Shaping a nanobody against Vairimorpha ubiquitin-related modifier 1

The surface that this nanobody covers on ubiquitin-related modifier 1 from Vairimorpha combines strands bearing leucine, isoleucine, serine and threonine with neighbouring loops and an acidic stretch that runs into a helix. All structures and binding effects described here are computed, not measured, and may be mistaken.

The target sequence is: MIVKFSGSSDTTLNNKSYTMHNLKSVRDVFIQIHKDITVEFTNADGSIKDGVLCLLDDSDWELTNCYESDIKNVHTITLINTIHGG

The starting nanobody is: DVQLQESGGGLVQAGGSLRLSCAASGSEHLIPLMGWWRQAPGKEREFVARILYHPVPALADSVKGRFTISIDSAENTLALQMNRLKPEDTAVYYCFAYAGGNYWGQGTQVTVSS

Structure prediction before any mutation:
Amino acid sequence: MIVKFSGSSDTTLNNKSYTMHNLKSVRDVFIQIHKDITVEFTNADGSIKDGVLCLLDDSDWELTNCYESDIKNVHTITLINTIHGG
Amino acid sequence: DVQLQESGGGLVQAGGSLRLSCAASGSEHLIPLMGWWRQAPGKEREFVARILYHPVPALADSVKGRFTISIDSAENTLALQMNRLKPEDTAVYYCFAYAGGNYWGQGTQVTVSS
Repeated sequence: MIVKFSGSSDTTLNNKSYTMHNLKSVRDVFIQIHKDITVEFTNADGSIKDGVLCLLDDSDWELTNCYESDIKNVHTITLINTIHGG
Repeated sequence: DVQLQESGGGLVQAGGSLRLSCAASGSEHLIPLMGWWRQAPGKEREFVARILYHPVPALADSVKGRFTISIDSAENTLALQMNRLKPEDTAVYYCFAYAGGNYWGQGTQVTVSS
């Protein structure tokens, strides 16, 4: 599984793909992101931060009920920060 | 490089309607996600509506049943139909696109008088 970021204040995040293995839920992915990559998009408990959109293979995660989404066949998760700083 | 141009803002009486449009240019590819955010004076920018390429809309609870979002994917033109407008809808409305990066329009003012 690949994780991507957009709209980060850390411009190095916006140009990278991060590989993750053996994660079974969206919540677990968001916990790992917070722990290992950046605190900008998710909280330590695996909740998504306000103003962040989540795409599962280019689909809005709300279509599959957010945290209840089945990620078994998801290749890419994209987190998009929509809070505009300038 | 994506460029977004909003139009259709203006002054309208409460209970009235407006239709916002956003033309996207400079993209060689399909834009997977477009939407509308708004910002009232002294407040943070807030989500209004978004739509994916597979025209599945999502709307903020405060506008559900009153606003409709649509996209013409062949022309990359986004529309927001705003009905039964309230003074609380007064804000600058920004078009947004995600296309490998975040893109914002310059904003269009919507003012709803009581």

Numbering is sequential along each chain and follows no antibody scheme. Every edit is to the binder, and each mutant is built from and compared with the best design so far, the incumbent.

The first mutant changes phenylalanine 96 to tyrosine in CDR3, where the original ring rests against the target's Thr82. The edit is predicted to weaken binding. No reliable bound arrangement emerges, so the new contacts are unknown, but the added hydroxyl may lack room or a hydrogen-bonding partner. Phe96 stays.

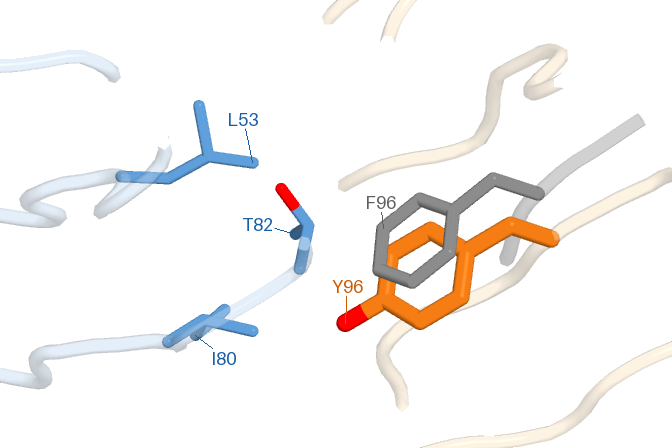
Phenylalanine 96 to tyrosine, with the old side chain in gray, the new in orange, and the target's Leu53, Ile80 and Thr82 in blue. In every panel, a dashed line is a polar contact in that particular model; only those that persist from model to model count as bonds in the text.

The next mutant combines proline 32 to isoleucine in CDR1, leucine 52 to tyrosine in CDR2 and glycine 101 to aspartate in CDR3. Pro32 has no consistent contact, Leu52 lies against the target's Ser59 and Asp60, and Gly101 grazes its Ser6. Engagement with the target is predicted to intensify, and this mutant becomes the incumbent. Ile32 now meets the target's Asp58, while Tyr52 keeps the leucine's contacts, reaches Leu55 and hydrogen-bonds to the Asp60 backbone. Asp101 only brushes Ser6 and Asn15. Tyrosine plausibly suits this border between nonpolar and acidic surface, although the gain belongs to the three edits jointly.

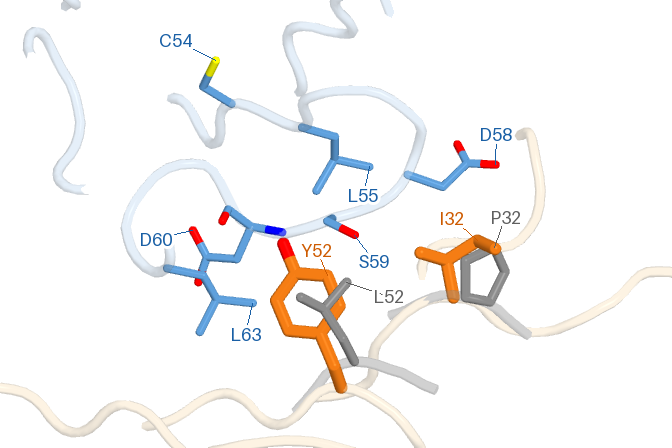
Leucine 52 to tyrosine and proline 32 to isoleucine, near the target's Leu55, Asp58, Ser59 and Asp60.

Changing isoleucine 32 to glycine removes the side chain that sits against the target's Asp58. This binder is expected to bind less avidly than the incumbent. Gly32 holds no lasting contact, suggesting that the isoleucine contributes useful packing, though glycine may also loosen CDR1. Ile32 is retained.

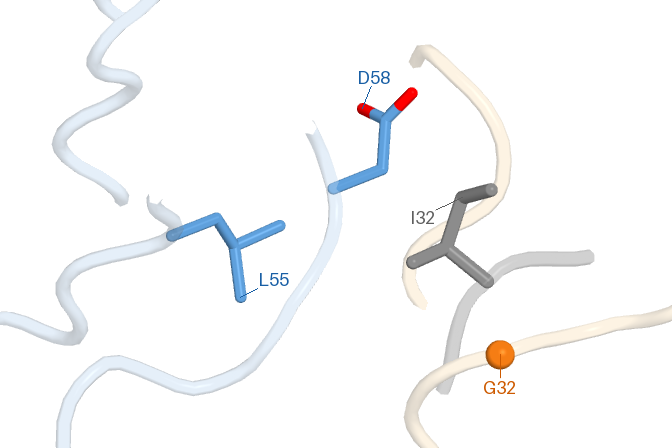
Isoleucine 32 to glycine, beside the target's Leu55 and Asp58.

Glycine 100 to alanine and asparagine 102 to isoleucine both fall in CDR3. Gly100 skims the target's Asn15, while Asn102 packs against and hydrogen-bonds to Ser6, and also bonds to the Asn81 backbone. In the model, this mutant seems to bind about as strongly as the incumbent, which stays. Ala100 still only skims Asn15. Ile102 loses the Asn81 bond but bonds to Ser6 through its backbone and packs against Ser6 and Ile80. Elsewhere, the binder's Trp37 trades Thr82 for Ile83, its Arg45 also meets Ile83, and its Asp101 bonds to Ser6. These gains and losses may roughly cancel.

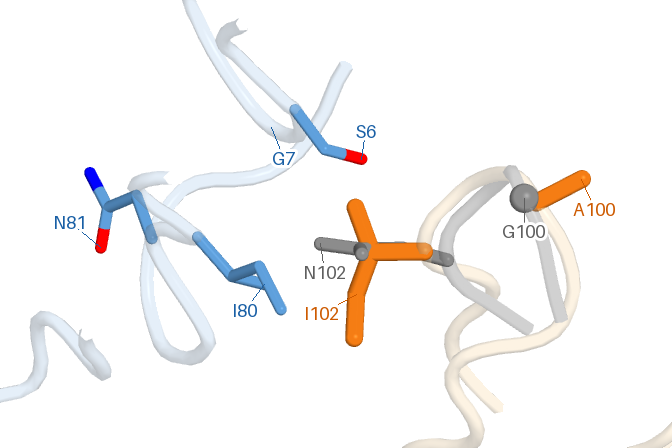
Asparagine 102 to isoleucine and glycine 100 to alanine, with the target's Ser6, Gly7, Ile80 and Asn81.

Another mutant joins alanine 58 to glycine in CDR2, aspartate 101 to threonine and asparagine 102 to serine. Ala58 has no regular partner, Asp101 brushes the target's Ser6 and Asn15, and Asn102 links Ser6 with Asn81. The combination is predicted to weaken binding and is set aside. Gly58 and Thr101 leave their contacts unchanged, while Ser102 bonds to Ser6 but loses both the packing there and the Asn81 bond. Serine may be too small to compensate as isoleucine might, though the other edits could also be responsible.

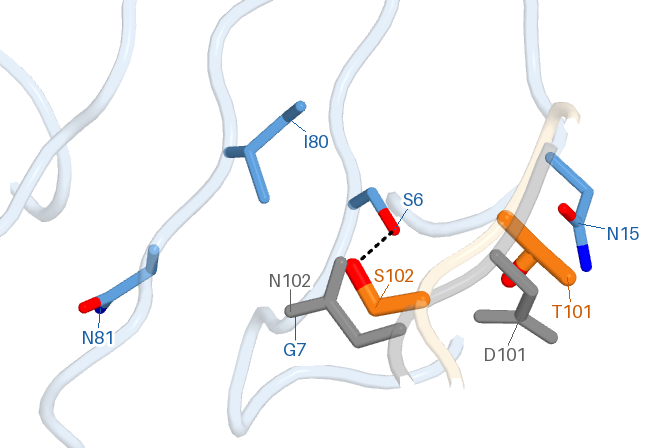
Asparagine 102 to serine and aspartate 101 to threonine, near the target's Ser6, Asn15 and Asn81.

Isoleucine 32 to proline, tyrosine 52 to methionine and asparagine 102 to isoleucine alter all three binding loops. The old residues respectively touch the target's Asp58, its Leu55, Ser59 and Asp60, and its Ser6 and Asn81. Predicted engagement fades sharply, and the mutant is discarded. The model cannot place it with confidence. Since Ile102 is tolerated in an earlier mutant, suspicion falls more on the loss of Ile32 and Tyr52.

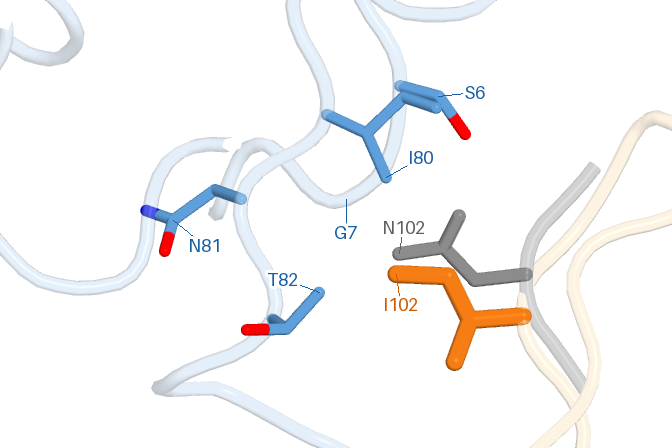
Asparagine 102 to isoleucine, beside the target's Ser6, Ile80 and Asn81.

Leucine 33 to glutamate alters a CDR1 residue that rests on the target's Leu53. The resulting binder is expected to bind far less avidly than the incumbent. It has no dependable pose, probably because burying a carboxylate against leucine strips away its water without supplying a polar partner. Leu33 remains.

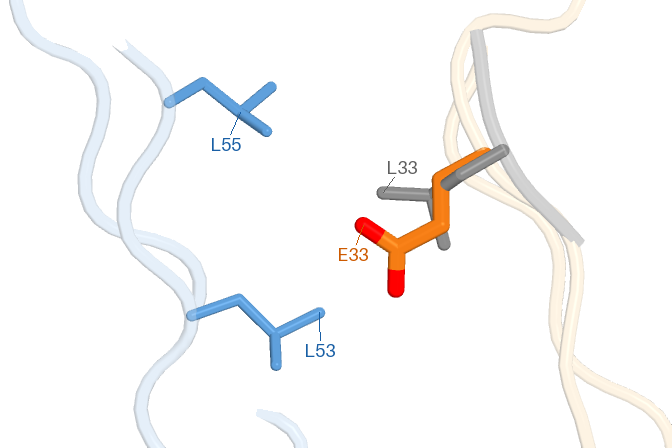
Leucine 33 to glutamate, laid onto the earlier design's pose by the target's Leu53 and Leu55.

Within CDR3, phenylalanine 96 to histidine and tyrosine 98 to serine accompany aspartate 101 to threonine. Phe96 contacts the target's Thr82, Tyr98 spans Ser6, Leu55 and Ile80, and Asp101 lightly touches Ser6 and Asn15. This mutant seems, by prediction, to bind much less strongly and is dropped. Its position on the target is unresolved. Smaller, more polar replacements for two aromatic residues would plausibly leave the strands poorly covered, but the effects cannot be separated.

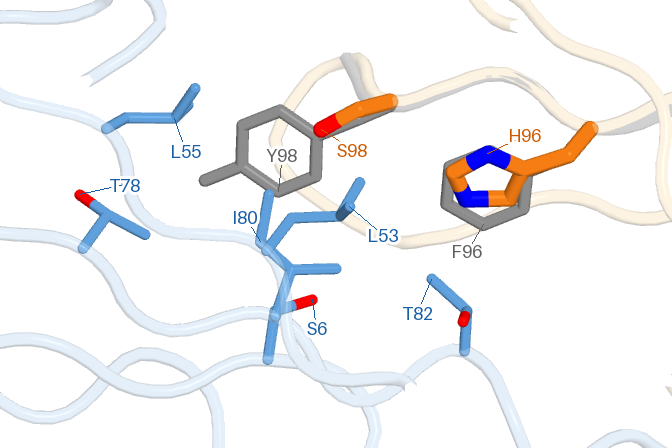
Tyrosine 98 to serine and phenylalanine 96 to histidine, laid onto the earlier design's pose near the target's Ser6, Leu55, Ile80 and Thr82.

Arginine 50 to asparagine in CDR2 comes with tyrosine 98 to asparagine and asparagine 102 to isoleucine. Arg50 packs against the target's Leu53 and forms salt bridges with Asp60 and Glu62; Tyr98 covers Ser6, Leu55 and Ile80, and Asn102 bonds to Ser6 and Asn81. The edits are predicted to weaken binding greatly and are not kept. No trustworthy complex results. Asparagine offers neither arginine's charge nor tyrosine's broad face, and either loss could matter.

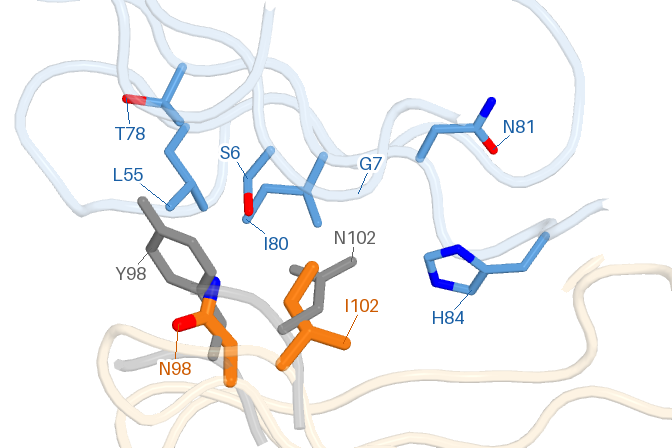
Asparagine 102 to isoleucine and tyrosine 98 to asparagine, with the target's Ser6, Leu55, Ile80 and Asn81.

Phenylalanine 96 to tyrosine returns, now on the current incumbent, where Phe96 still contacts the target's Thr82. Modelled engagement fades steeply. Again the complex is uncertain, and the same direction in two backgrounds suggests that this position accommodates a hydroxyl poorly. Phe96 is kept.

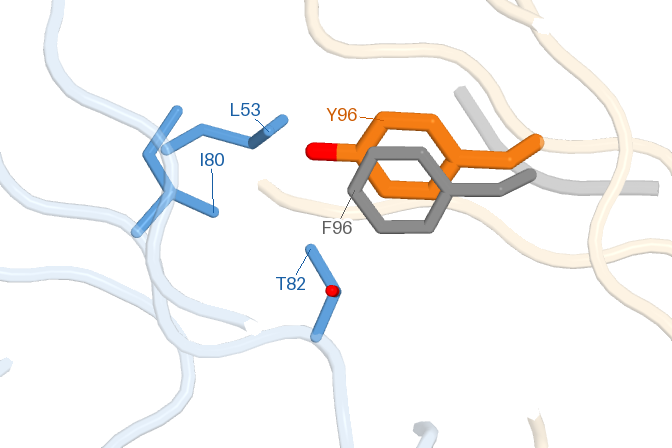
Phenylalanine 96 to tyrosine, near the target's Leu53, Ile80 and Thr82.

Isoleucine 32 to valine shortens the residue on the target's Asp58, and tyrosine 52 to leucine replaces the ring on Leu55, Ser59 and Asp60. This binder is expected to bind less avidly, leaving the incumbent in place. Val32 still reaches Asp58, but Leu52 loses Leu55 and the hydrogen bond to the Asp60 backbone. The missing tyrosine is thus the likelier cause, though it is not tested alone.

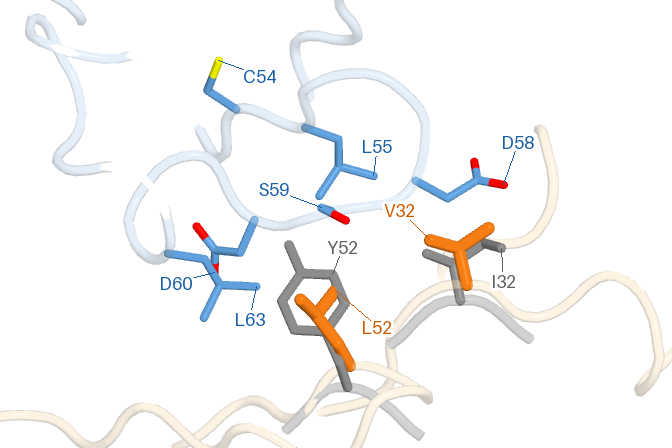
Tyrosine 52 to leucine and isoleucine 32 to valine, by the target's Leu55, Asp58, Ser59 and Asp60.

Arginine 50 to tyrosine is paired with asparagine 102 to glutamate. Arg50 lies on the target's Leu53 and pairs with Asp60 and Glu62, while Asn102 bonds to Ser6 and Asn81. The mutant seems to bind far less strongly in the calculations and is not pursued. It settles into no convincing pose. Removing a positive charge and adding a negative one probably suits this acidic surface badly, although either edit could dominate.

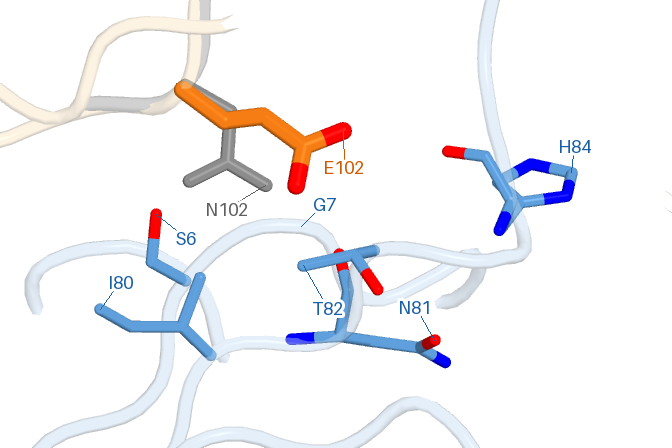
Asparagine 102 to glutamate, laid onto the earlier design's pose beside the target's Ser6, Asn81 and Thr82.

Leucine 33 to phenylalanine is paired with valine 56 to tyrosine in CDR2. Leu33 touches the target's Leu53, whereas Val56, against Leu63 in the starting design, has no persistent contact in the incumbent. The pair is predicted to strengthen binding, and both edits are carried forward. Phe33 spreads across Leu53, Leu55 and Ile80, and Tyr56 reaches Leu63 in the helix. Both rings appear to cover more nonpolar surface, so neither can take sole credit.

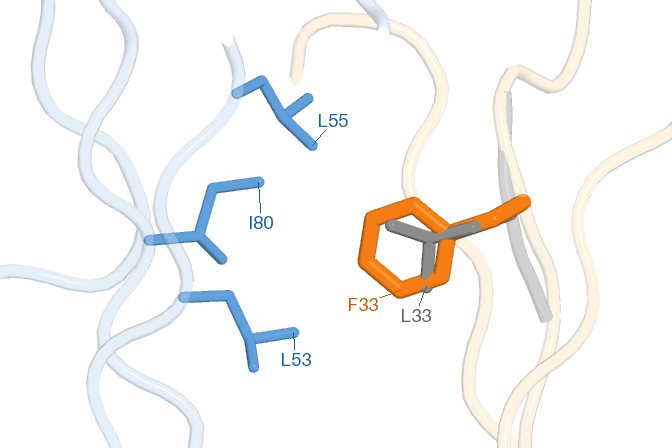
Leucine 33 to phenylalanine, with the target's Leu53, Leu55 and Ile80.

Alanine 99 to serine alters a CDR3 residue with no sustained target contact. Predicted engagement remains essentially steady, and the incumbent stands. Ser99 also finds no partner, so its hydroxyl presumably has little to offer the interface.

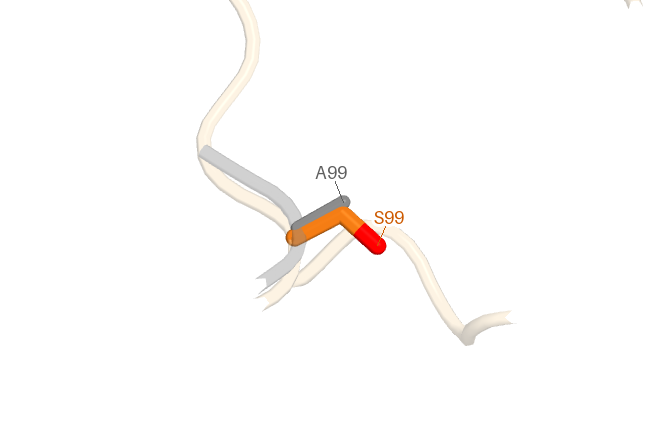
Alanine 99 to serine, with no target residue close enough to draw.

Glutamate 28 to threonine in CDR1 joins tyrosine 52 to threonine and asparagine 102 to serine. Glu28 has no stable contact, Tyr52 packs against the target's Leu55 and Asp60 and hydrogen-bonds to the latter, and Asn102 bonds to Ser6 and Asn81. This binder is expected to bind much less avidly and is set aside. Neither threonine holds a contact, and Ser102 retains only hydrogen bonds to Ser6. A new bond from the binder's Asp101 to Asn15 apparently cannot offset the shrinking of two contacting side chains.

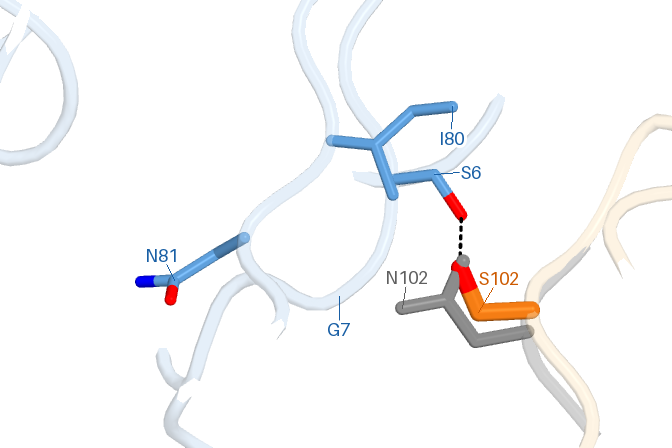
Asparagine 102 to serine, near the target's Ser6, Ile80 and Asn81.

Tyrosine 98 to threonine and aspartate 101 to threonine replace the ring over the target's Ser6, Leu55 and Ile80 and the carboxylate grazing Ser6 and Asn15. The computed binding seems far weaker than the incumbent's, and neither edit is kept. No credible pose is found, as with each earlier replacement of Tyr98. Loss of the ring is the natural suspect, but Thr101 also appears only in mutants predicted to be weaker.

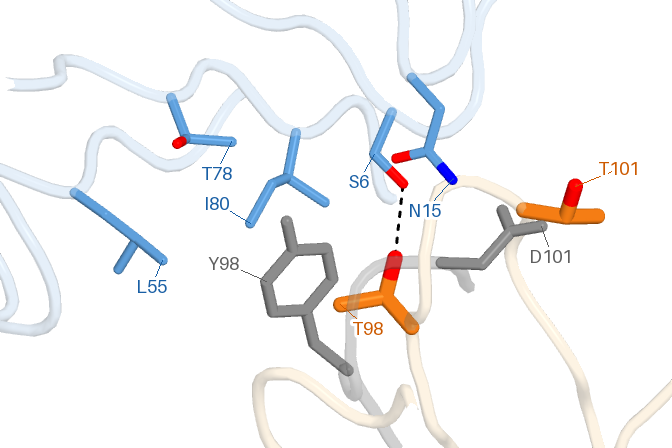
Tyrosine 98 to threonine and aspartate 101 to threonine, with the target's Ser6, Asn15, Leu55 and Ile80.

Proline 57 to threonine changes a CDR2 residue that keeps no contact with the target. The edit is predicted to strengthen binding, giving a new incumbent. Thr57 makes no steady contact either, but its neighbour Tyr56 now packs against the target's Asp60 and hydrogen-bonds to Glu62. Releasing the proline's backbone constraint may let the tyrosine settle closer.

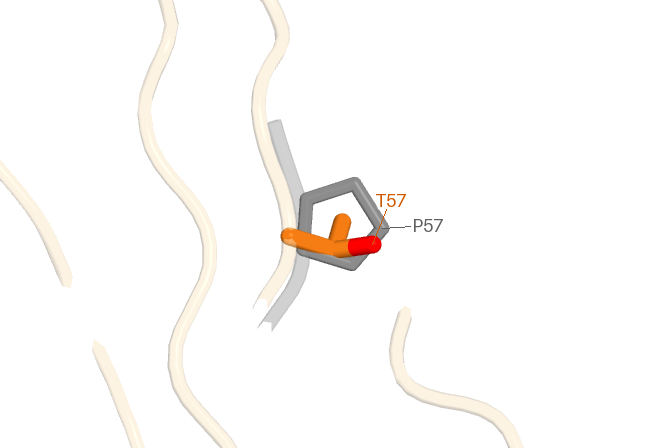
Proline 57 to threonine, with no target residue near enough to show.

Tyrosine 56 to glutamate is combined with aspartate 101 to asparagine. Tyr56 lies against the target's Asp60 and Leu63 and bonds to Glu62, while Asp101 brushes Ser6 and Asn15. Engagement is predicted to fade, so the incumbent remains. Asn101 makes the same faint contacts, but Glu56 keeps only Leu63. Losing the ring and placing a carboxylate near two target acids is the more probable explanation.

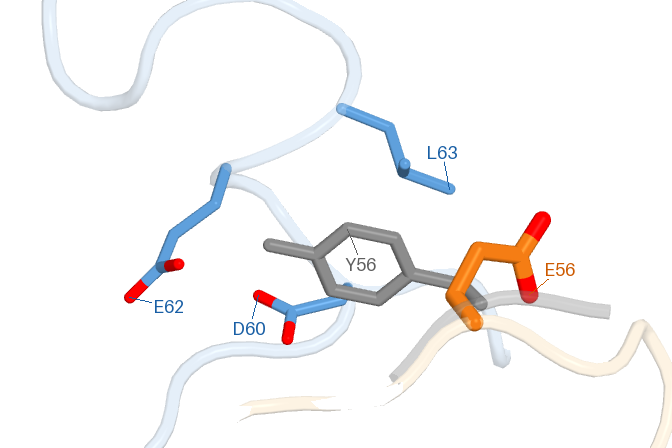
Tyrosine 56 to glutamate, beside the target's Asp60, Glu62 and Leu63.

The best design overall is the mutant that introduces Thr57, and it also carries Ile32, Phe33, Tyr52, Tyr56 and Asp101. It is predicted to bind far better than the starting nanobody, with a confidently modelled interface.

Its sequence is: DVQLQESGGGLVQAGGSLRLSCAASGSEHLIIFMGWWRQAPGKEREFVARIYYHPYTALADSVKGRFTISIDSAENTLALQMNRLKPEDTAVYYCFAYAGDNYWGQGTQVTVSS

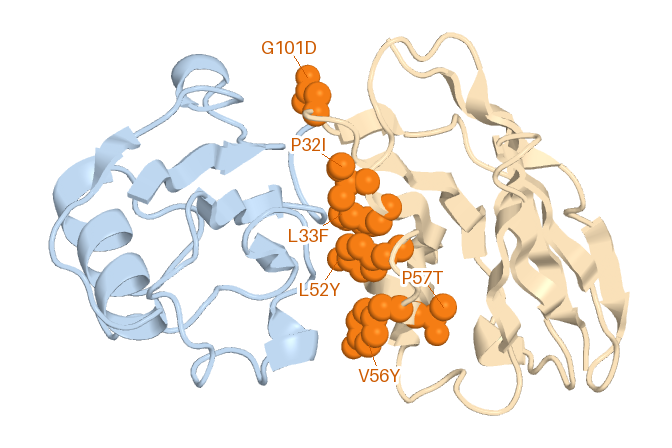
The final complex, with the target in pale blue, the binder in pale orange and the side chains that differ from the start as orange spheres.

The predictions favor a binder that covers the target's Leu53, Leu55 and Ile80 with aromatic rings, here Phe33 and Tyr98, while the framework's Trp37 and Trp104 rest on Thr82. Along the acidic stretch they favor Arg50 paired with Asp60 and Glu62, flanked by Tyr52 and Tyr56, which both pack and hydrogen-bond, with threonine preferred to proline at position 57. Binder position 32 suits a branched nonpolar side chain against Asp58. Position 102 suits asparagine against Ser6 and Asn81, although isoleucine can be tolerated.

The predictions argue against a carboxylate at binder position 33, glycine at 32 and tyrosine at 96, even though Phe96 is not among the final design's steady contacts. With less certainty, because those edits come in combinations, they also discourage removing Arg50, shrinking Tyr52 or Tyr98, and bringing negative charge toward the target's Asp60 and Glu62.